Shaping an antibody against a bacterial amidase

The target is a bacterial N-acetylmuramoyl-L-alanine amidase: MRTIKYIVLHCTATSQTTTIESIKRFWREKLGWKNVGYHYIIKADGEIVQLADLNTISNGVKGHNRYSVHIAYIGGVEKGKAVDNRTVHQKASQVKLLRELQAKYPTAEILGHRDLSPDLNGDGIISPHEWTKECPSFDVKQWLKEINF

The starting binder is an antibody Fv: VH: DVQLQESGPSLVKPSQTLSLTCSVTGDSDSGIYLSWIRKFPGNRLEYMGYVSYFGEDYYNPSLKSRISITRDTSKNQYYLDLNSVTTEDTATYYCANLLYYYWGQGTLVTVSA VL: DIVLTQSPATLSVTPGNSVSLSCRASQSVGNDLHWYQQKSHESPRLLIKYASRRASGIPSRFRGRGRGTRFRLSINSVETEDFGMYFCQQDDSLPYTFGGGTKLEIK

Numbering is sequential along each chain. The heavy chain meets the target's S22–L31 helical face and nearby loop, while both chains contact its V77–A82 loop and P128–E134 stretch. All structures and binding outcomes here are computed, not measured. Each step mutates the parent, the best design so far.

Heavy-chain D29N+L99F+Y100I changes D29 and Y100, both against target K133, and L99, against V77, K81 and A82. For binding, keep or toss? Toss; predicted binding worsens sharply, and no reliable pose emerges. Losing D29's salt bridge or crowding the loop with phenylalanine could contribute, but the mutations cannot be separated.

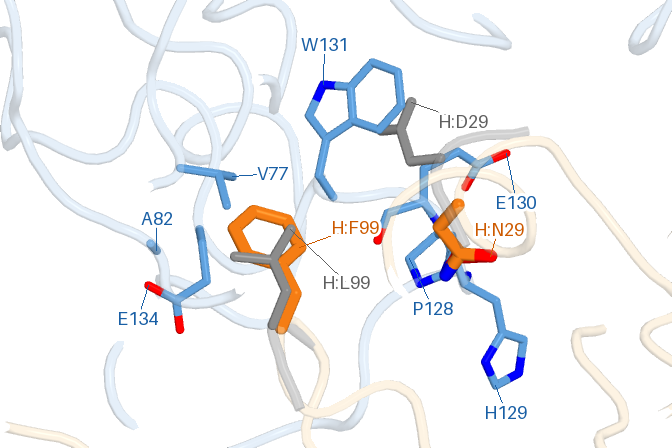
Heavy-chain L99F and D29N near target V77, A82 and W131, with old side chains gray, new ones orange and target residues blue. In every panel, a dashed line is a polar contact in that particular model; only those that persist from model to model count as bonds in the text.

Heavy-chain Y50 rests on target K79, and light-chain A55 grazes H129. Does heavy-chain Y50W with light-chain A55H give better affinity than the parent? No, predicted affinity is poorer. W50 still meets K79, but H55 finds no steady partner. Heavy-chain E56 gains a hydrogen bond to target S15 while F54 loses I23, so the added bulk may disturb neighboring packing.

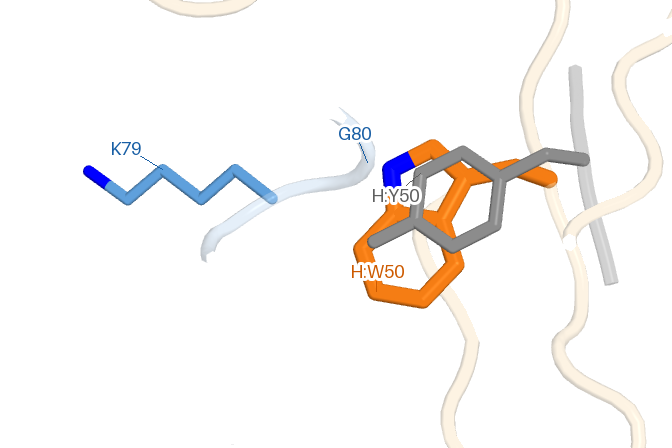
Heavy-chain Y50W beside target K79 and G80.

Heavy-chain S28 touches target L31, light-chain D91 salt-bridges K81, and light-chain Y96 hydrogen-bonds to K79's backbone. Would heavy-chain S28L with light-chain D91N+Y96W be preferred over the parent? Yes, it is predicted to bind better and becomes the parent. L28 only brushes F26 and L31, and N91 keeps a backbone hydrogen bond to K81 without the salt bridge. W96 lies against K79 and K81, whose long carbon stems plausibly suit its broad ring. The pose also shifts: heavy-chain S30 and L99 reach target W131 and D27 pairs with K30, while D29 and Y100 leave K133.

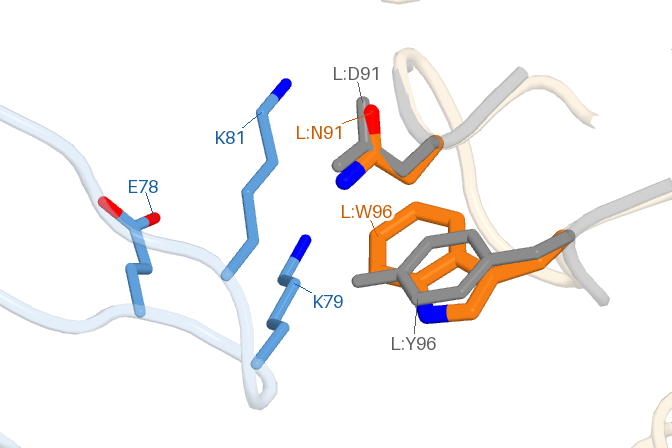
Light-chain Y96W and D91N by target E78, K79 and K81.

Would you expect heavy-chain S30K+F54M+Y102W to loosen the hold, given that S30 hydrogen-bonds to target W131, F54 nestles among T14, T18, S22, I23 and F26, and Y102 hydrogen-bonds to H129? Yes, the predicted hold loosens greatly, with no dependable pose. Lysine may be too long for the serine's place, and flexible methionine may fill the patch less well than a flat ring.

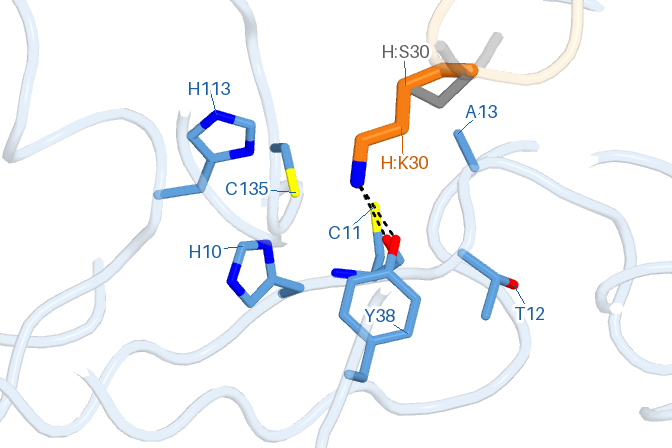
Heavy-chain S30K near target H10, T12, A13 and Y38.

Heavy-chain Y33M+Y102K with light-chain D92N alters Y33 on target V77 and G80, Y102 bonded to H129, and D92 at the fringe of K81. Keep or toss? Toss; modelled binding is far worse and the pose uncertain. Two aromatic contacts go at once, and either could matter.

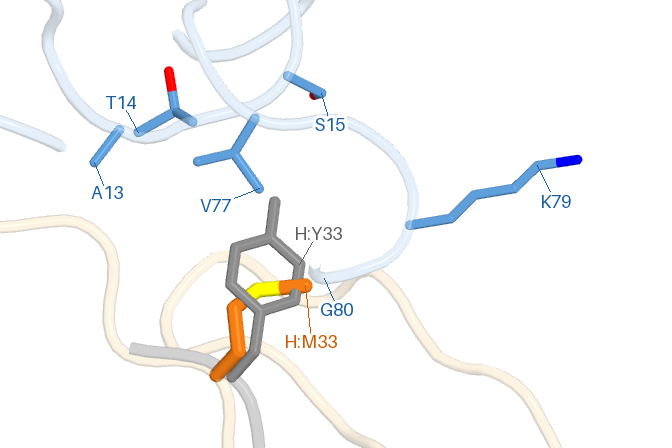
Heavy-chain Y33M among target S15, V77, K79 and G80.

Heavy-chain Y33 covers target V77 and G80, and Y100 lies against H129 and W131. Does Y33T+Y100V improve affinity? No, computed affinity is much poorer, and the binder has no clear placement. Short, branched side chains probably cannot span the surfaces these rings cover.

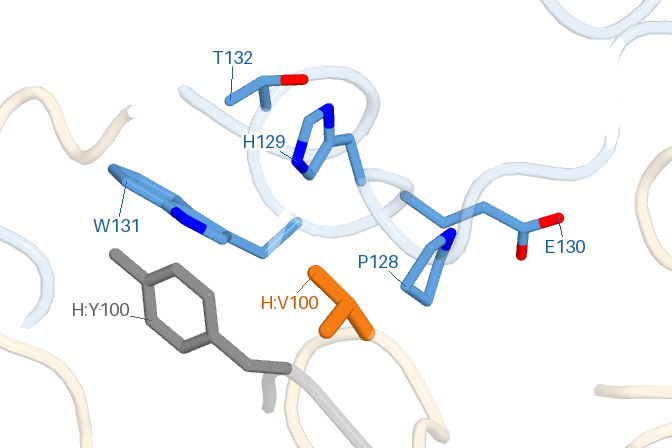
Heavy-chain Y100V near target H129, E130 and W131.

Heavy-chain Y50 touches target K79, light-chain S56 hydrogen-bonds to E130 and K133, and light-chain N91 holds K81. Would heavy-chain Y50D with light-chain S56H+N91E engage the target better? No, the parent is predicted to bind far better, and the variant's pose is unresolved. Acids offered to lysines may not repay the loss of a ring and a compact hydrogen-bonding serine.

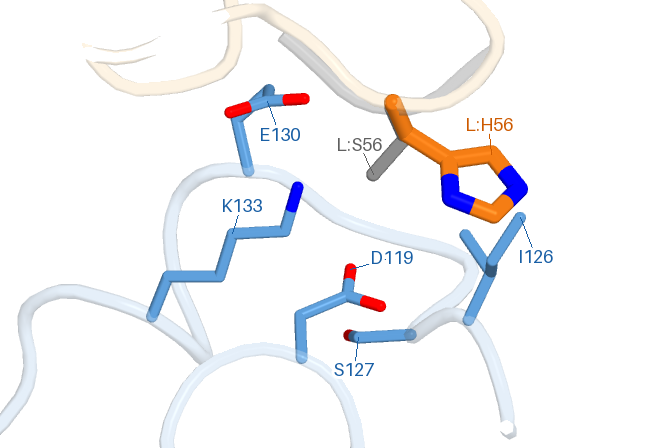
Light-chain S56H, laid onto the parent's pose, near target D119, E130 and K133.

Heavy-chain D29 now touches target W33, light-chain D32 salt-bridges K81, and light-chain W96 spans K79 and K81. Should heavy-chain D29L with light-chain D32N+W96F loosen the hold? Yes, considerably, in the prediction. L29 finds F26, but N32 hardly reaches K81 and F96 rests on G80 instead of the lysines. Light-chain D92 takes up a K81 salt bridge, apparently too little compensation, as heavy-chain links to K30, H129 and W131 also disappear.

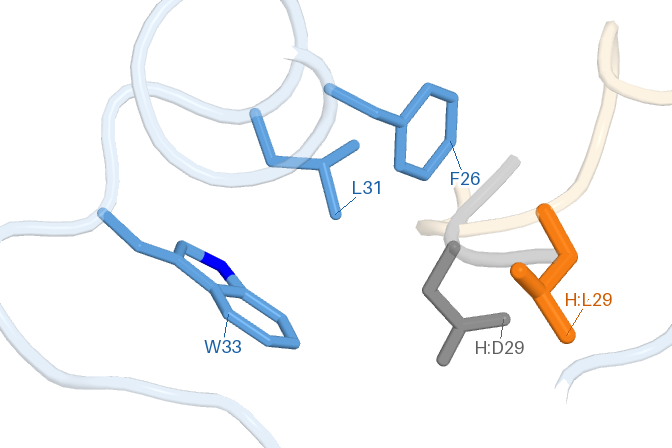
Heavy-chain D29L beside target F26, L31 and W33.

Heavy-chain Y58D with light-chain L94F replaces a tyrosine lacking steady target contact and a leucine against target K79. Keep or toss? Keep; predicted binding improves, making this the parent. D58 forms a salt bridge with K79 and F94 lies against it, although heavy-chain D27 loses K30. The pair seems to suit both parts of lysine, its charged tip and greasy stem.

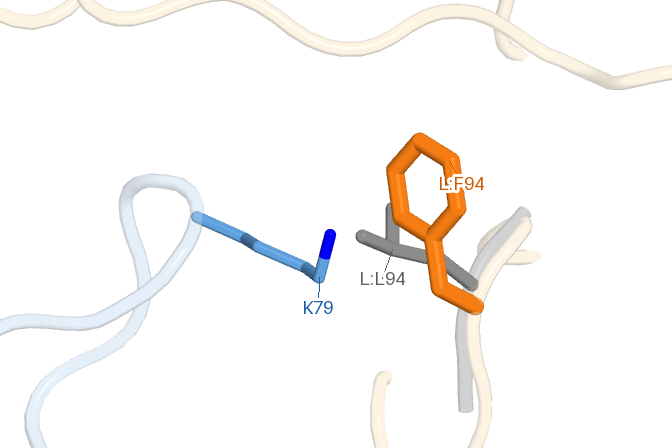
Light-chain L94F next to target K79.

Heavy-chain Y100 contacts target W131, light-chain Y50 skims A82 and E134, and light-chain S56 hydrogen-bonds to P128, E130 and K133. Does heavy-chain Y100F with light-chain Y50H+S56R raise affinity? No, modelled affinity drops steeply. F100 meets E130, W131 and K133, and H50 stays marginal, but R56 merely grazes L120. The serine's bonds vanish along with other contacts to E130, suggesting this spot needs a small polar residue.

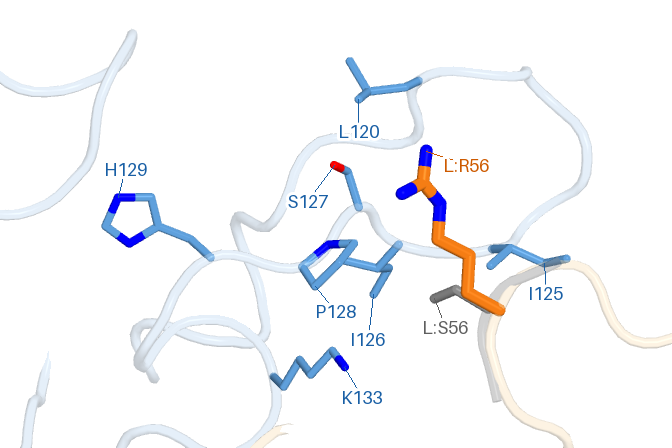
Light-chain S56R near target L120, P128 and K133.

Would heavy-chain S30G+D58E+L98I be preferred, where S30 bonds to target W131, D58 pairs with K79 and L98 lightly touches G80? No, the parent is expected to bind much better, and no convincing pose appears. Glycine removes the hydroxyl and may slacken the loop, though the two conservative mutations could share the blame.

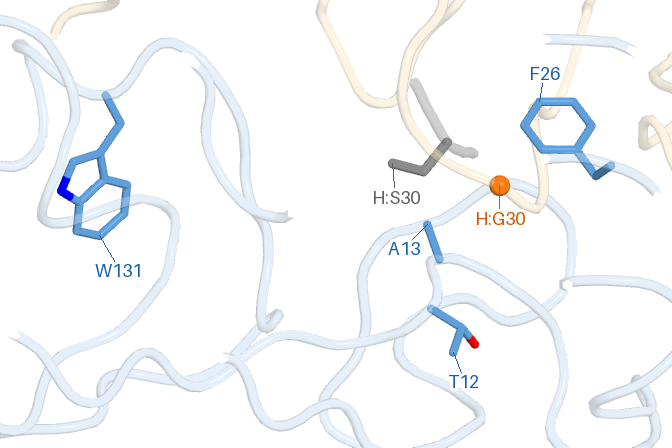
Heavy-chain S30G by target T12, A13, F26 and W131.

Heavy-chain Y101 leans on target E130, light-chain K49 salt-bridges E130 and E134, and light-chain N91 holds K81. Would you expect heavy-chain Y101G with light-chain K49N+N91D to loosen the hold? No, the predicted hold tightens, and this becomes the parent. G101 has no steady contact, N49 scarcely reaches E130, and the restored D91 contacts K81 as asparagine did. These losses do not explain the gain. Smaller side chains may allow better seating: light-chain Y50 settles on E134 and heavy-chain D27 regains K30, although light-chain R53 nears the like-charged K133.

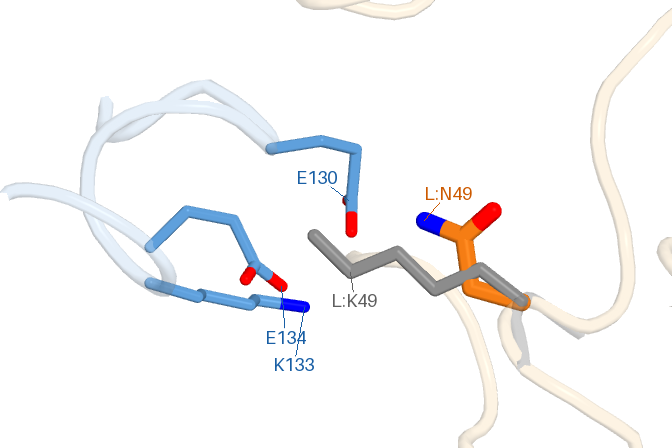
Light-chain K49N near target E130, K133 and E134.

Heavy-chain S30A+E56D with light-chain W96F changes S30, bonded to target W131, E56, skirting S15 and K79, and W96, against K79 and K81. Keep or toss? Toss; computed binding worsens. A30 cannot make the side-chain hydrogen bond, D56 remains peripheral, F96 only brushes K79, and heavy-chain D27 loses K30. As before, the hydroxyl and the larger ring both look useful.

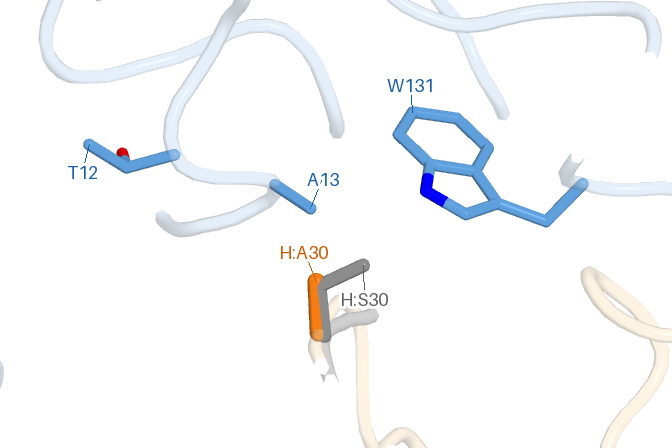
Heavy-chain S30A beside target T12, A13 and W131.

Heavy-chain G31 just reaches target A13, and E56 just reaches S15 and K79. Does G31L+E56D give better affinity? No, predicted affinity is poorer. The leucine finds no steady partner and D56 only skims S15. The pose shifts, making some new contacts but separating heavy-chain D27, S30 and I32 from target K30, W131 and F26. Glycine may permit a loop shape that leucine resists.

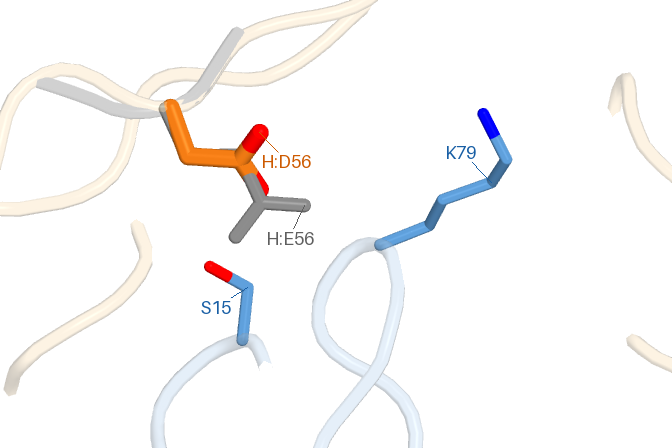
Heavy-chain E56D near target S15 and K79.

Heavy-chain Y50 lies on target K79, while light-chain D32 salt-bridges K81 and D91 hydrogen-bonds to it. Would heavy-chain Y50N with light-chain D32I+D91N be preferred? No, the parent is predicted to bind far better, and the variant has no trustworthy pose. Since N91 appears in earlier improved designs, losing the ring and D32's charge seems the likelier cause.

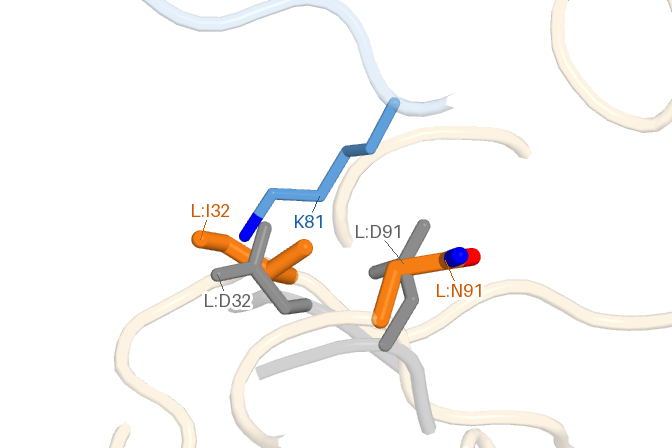
Light-chain D91N and D32I around target K81.

Which design is best overall? It carries heavy-chain S28L+Y58D+Y101G and light-chain K49N+L94F+Y96W, with light-chain position 91 back at aspartate. It is predicted to bind far better than the start, with a confidently modelled interface.

Its sequence is: VH: DVQLQESGPSLVKPSQTLSLTCSVTGDLDSGIYLSWIRKFPGNRLEYMGYVSYFGEDDYNPSLKSRISITRDTSKNQYYLDLNSVTTEDTATYYCANLLYGYWGQGTLVTVSA VL: DIVLTQSPATLSVTPGNSVSLSCRASQSVGNDLHWYQQKSHESPRLLINYASRRASGIPSRFRGRGRGTRFRLSINSVETEDFGMYFCQQDDSFPWTFGGGTKLEIK

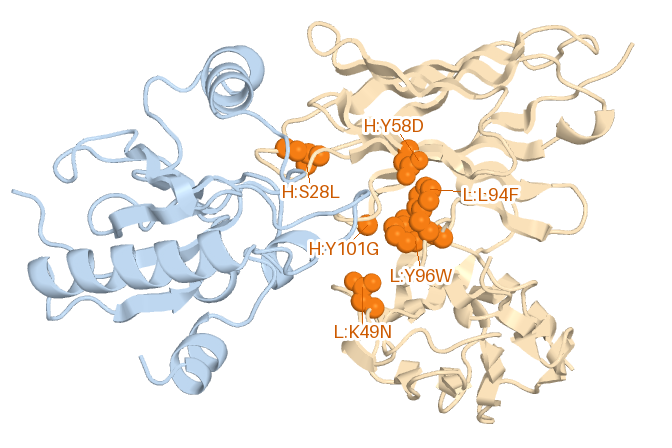
The final complex, target pale blue and binder pale orange, with side chains that differ from the start as orange spheres.

What does this target want from a binder? Because mutations come in groups, each preference is an inference. Around target K79 and K81, the predictions favor rings against the lysine stems, from heavy-chain Y33 and Y50 and light-chain F94 and W96, plus acids at the tips, from heavy-chain D58 and light-chain D32. Light-chain position 91 appears to accept aspartate or asparagine.

Around target F26, they favor hydrophobic cover from heavy-chain I32, Y53 and F54. Along H129–E134, they favor packing from heavy-chain L99, Y100 and Y102, with small hydrogen-bonding serines at heavy-chain 30 and light-chain 56. Heavy-chain 101 and light-chain 49 can be small.

The predictions argue against replacing those serines, adding bulk at heavy-chain G31, neutralizing light-chain D32, or trading the central rings for smaller side chains, even charged ones that seem to complement the target.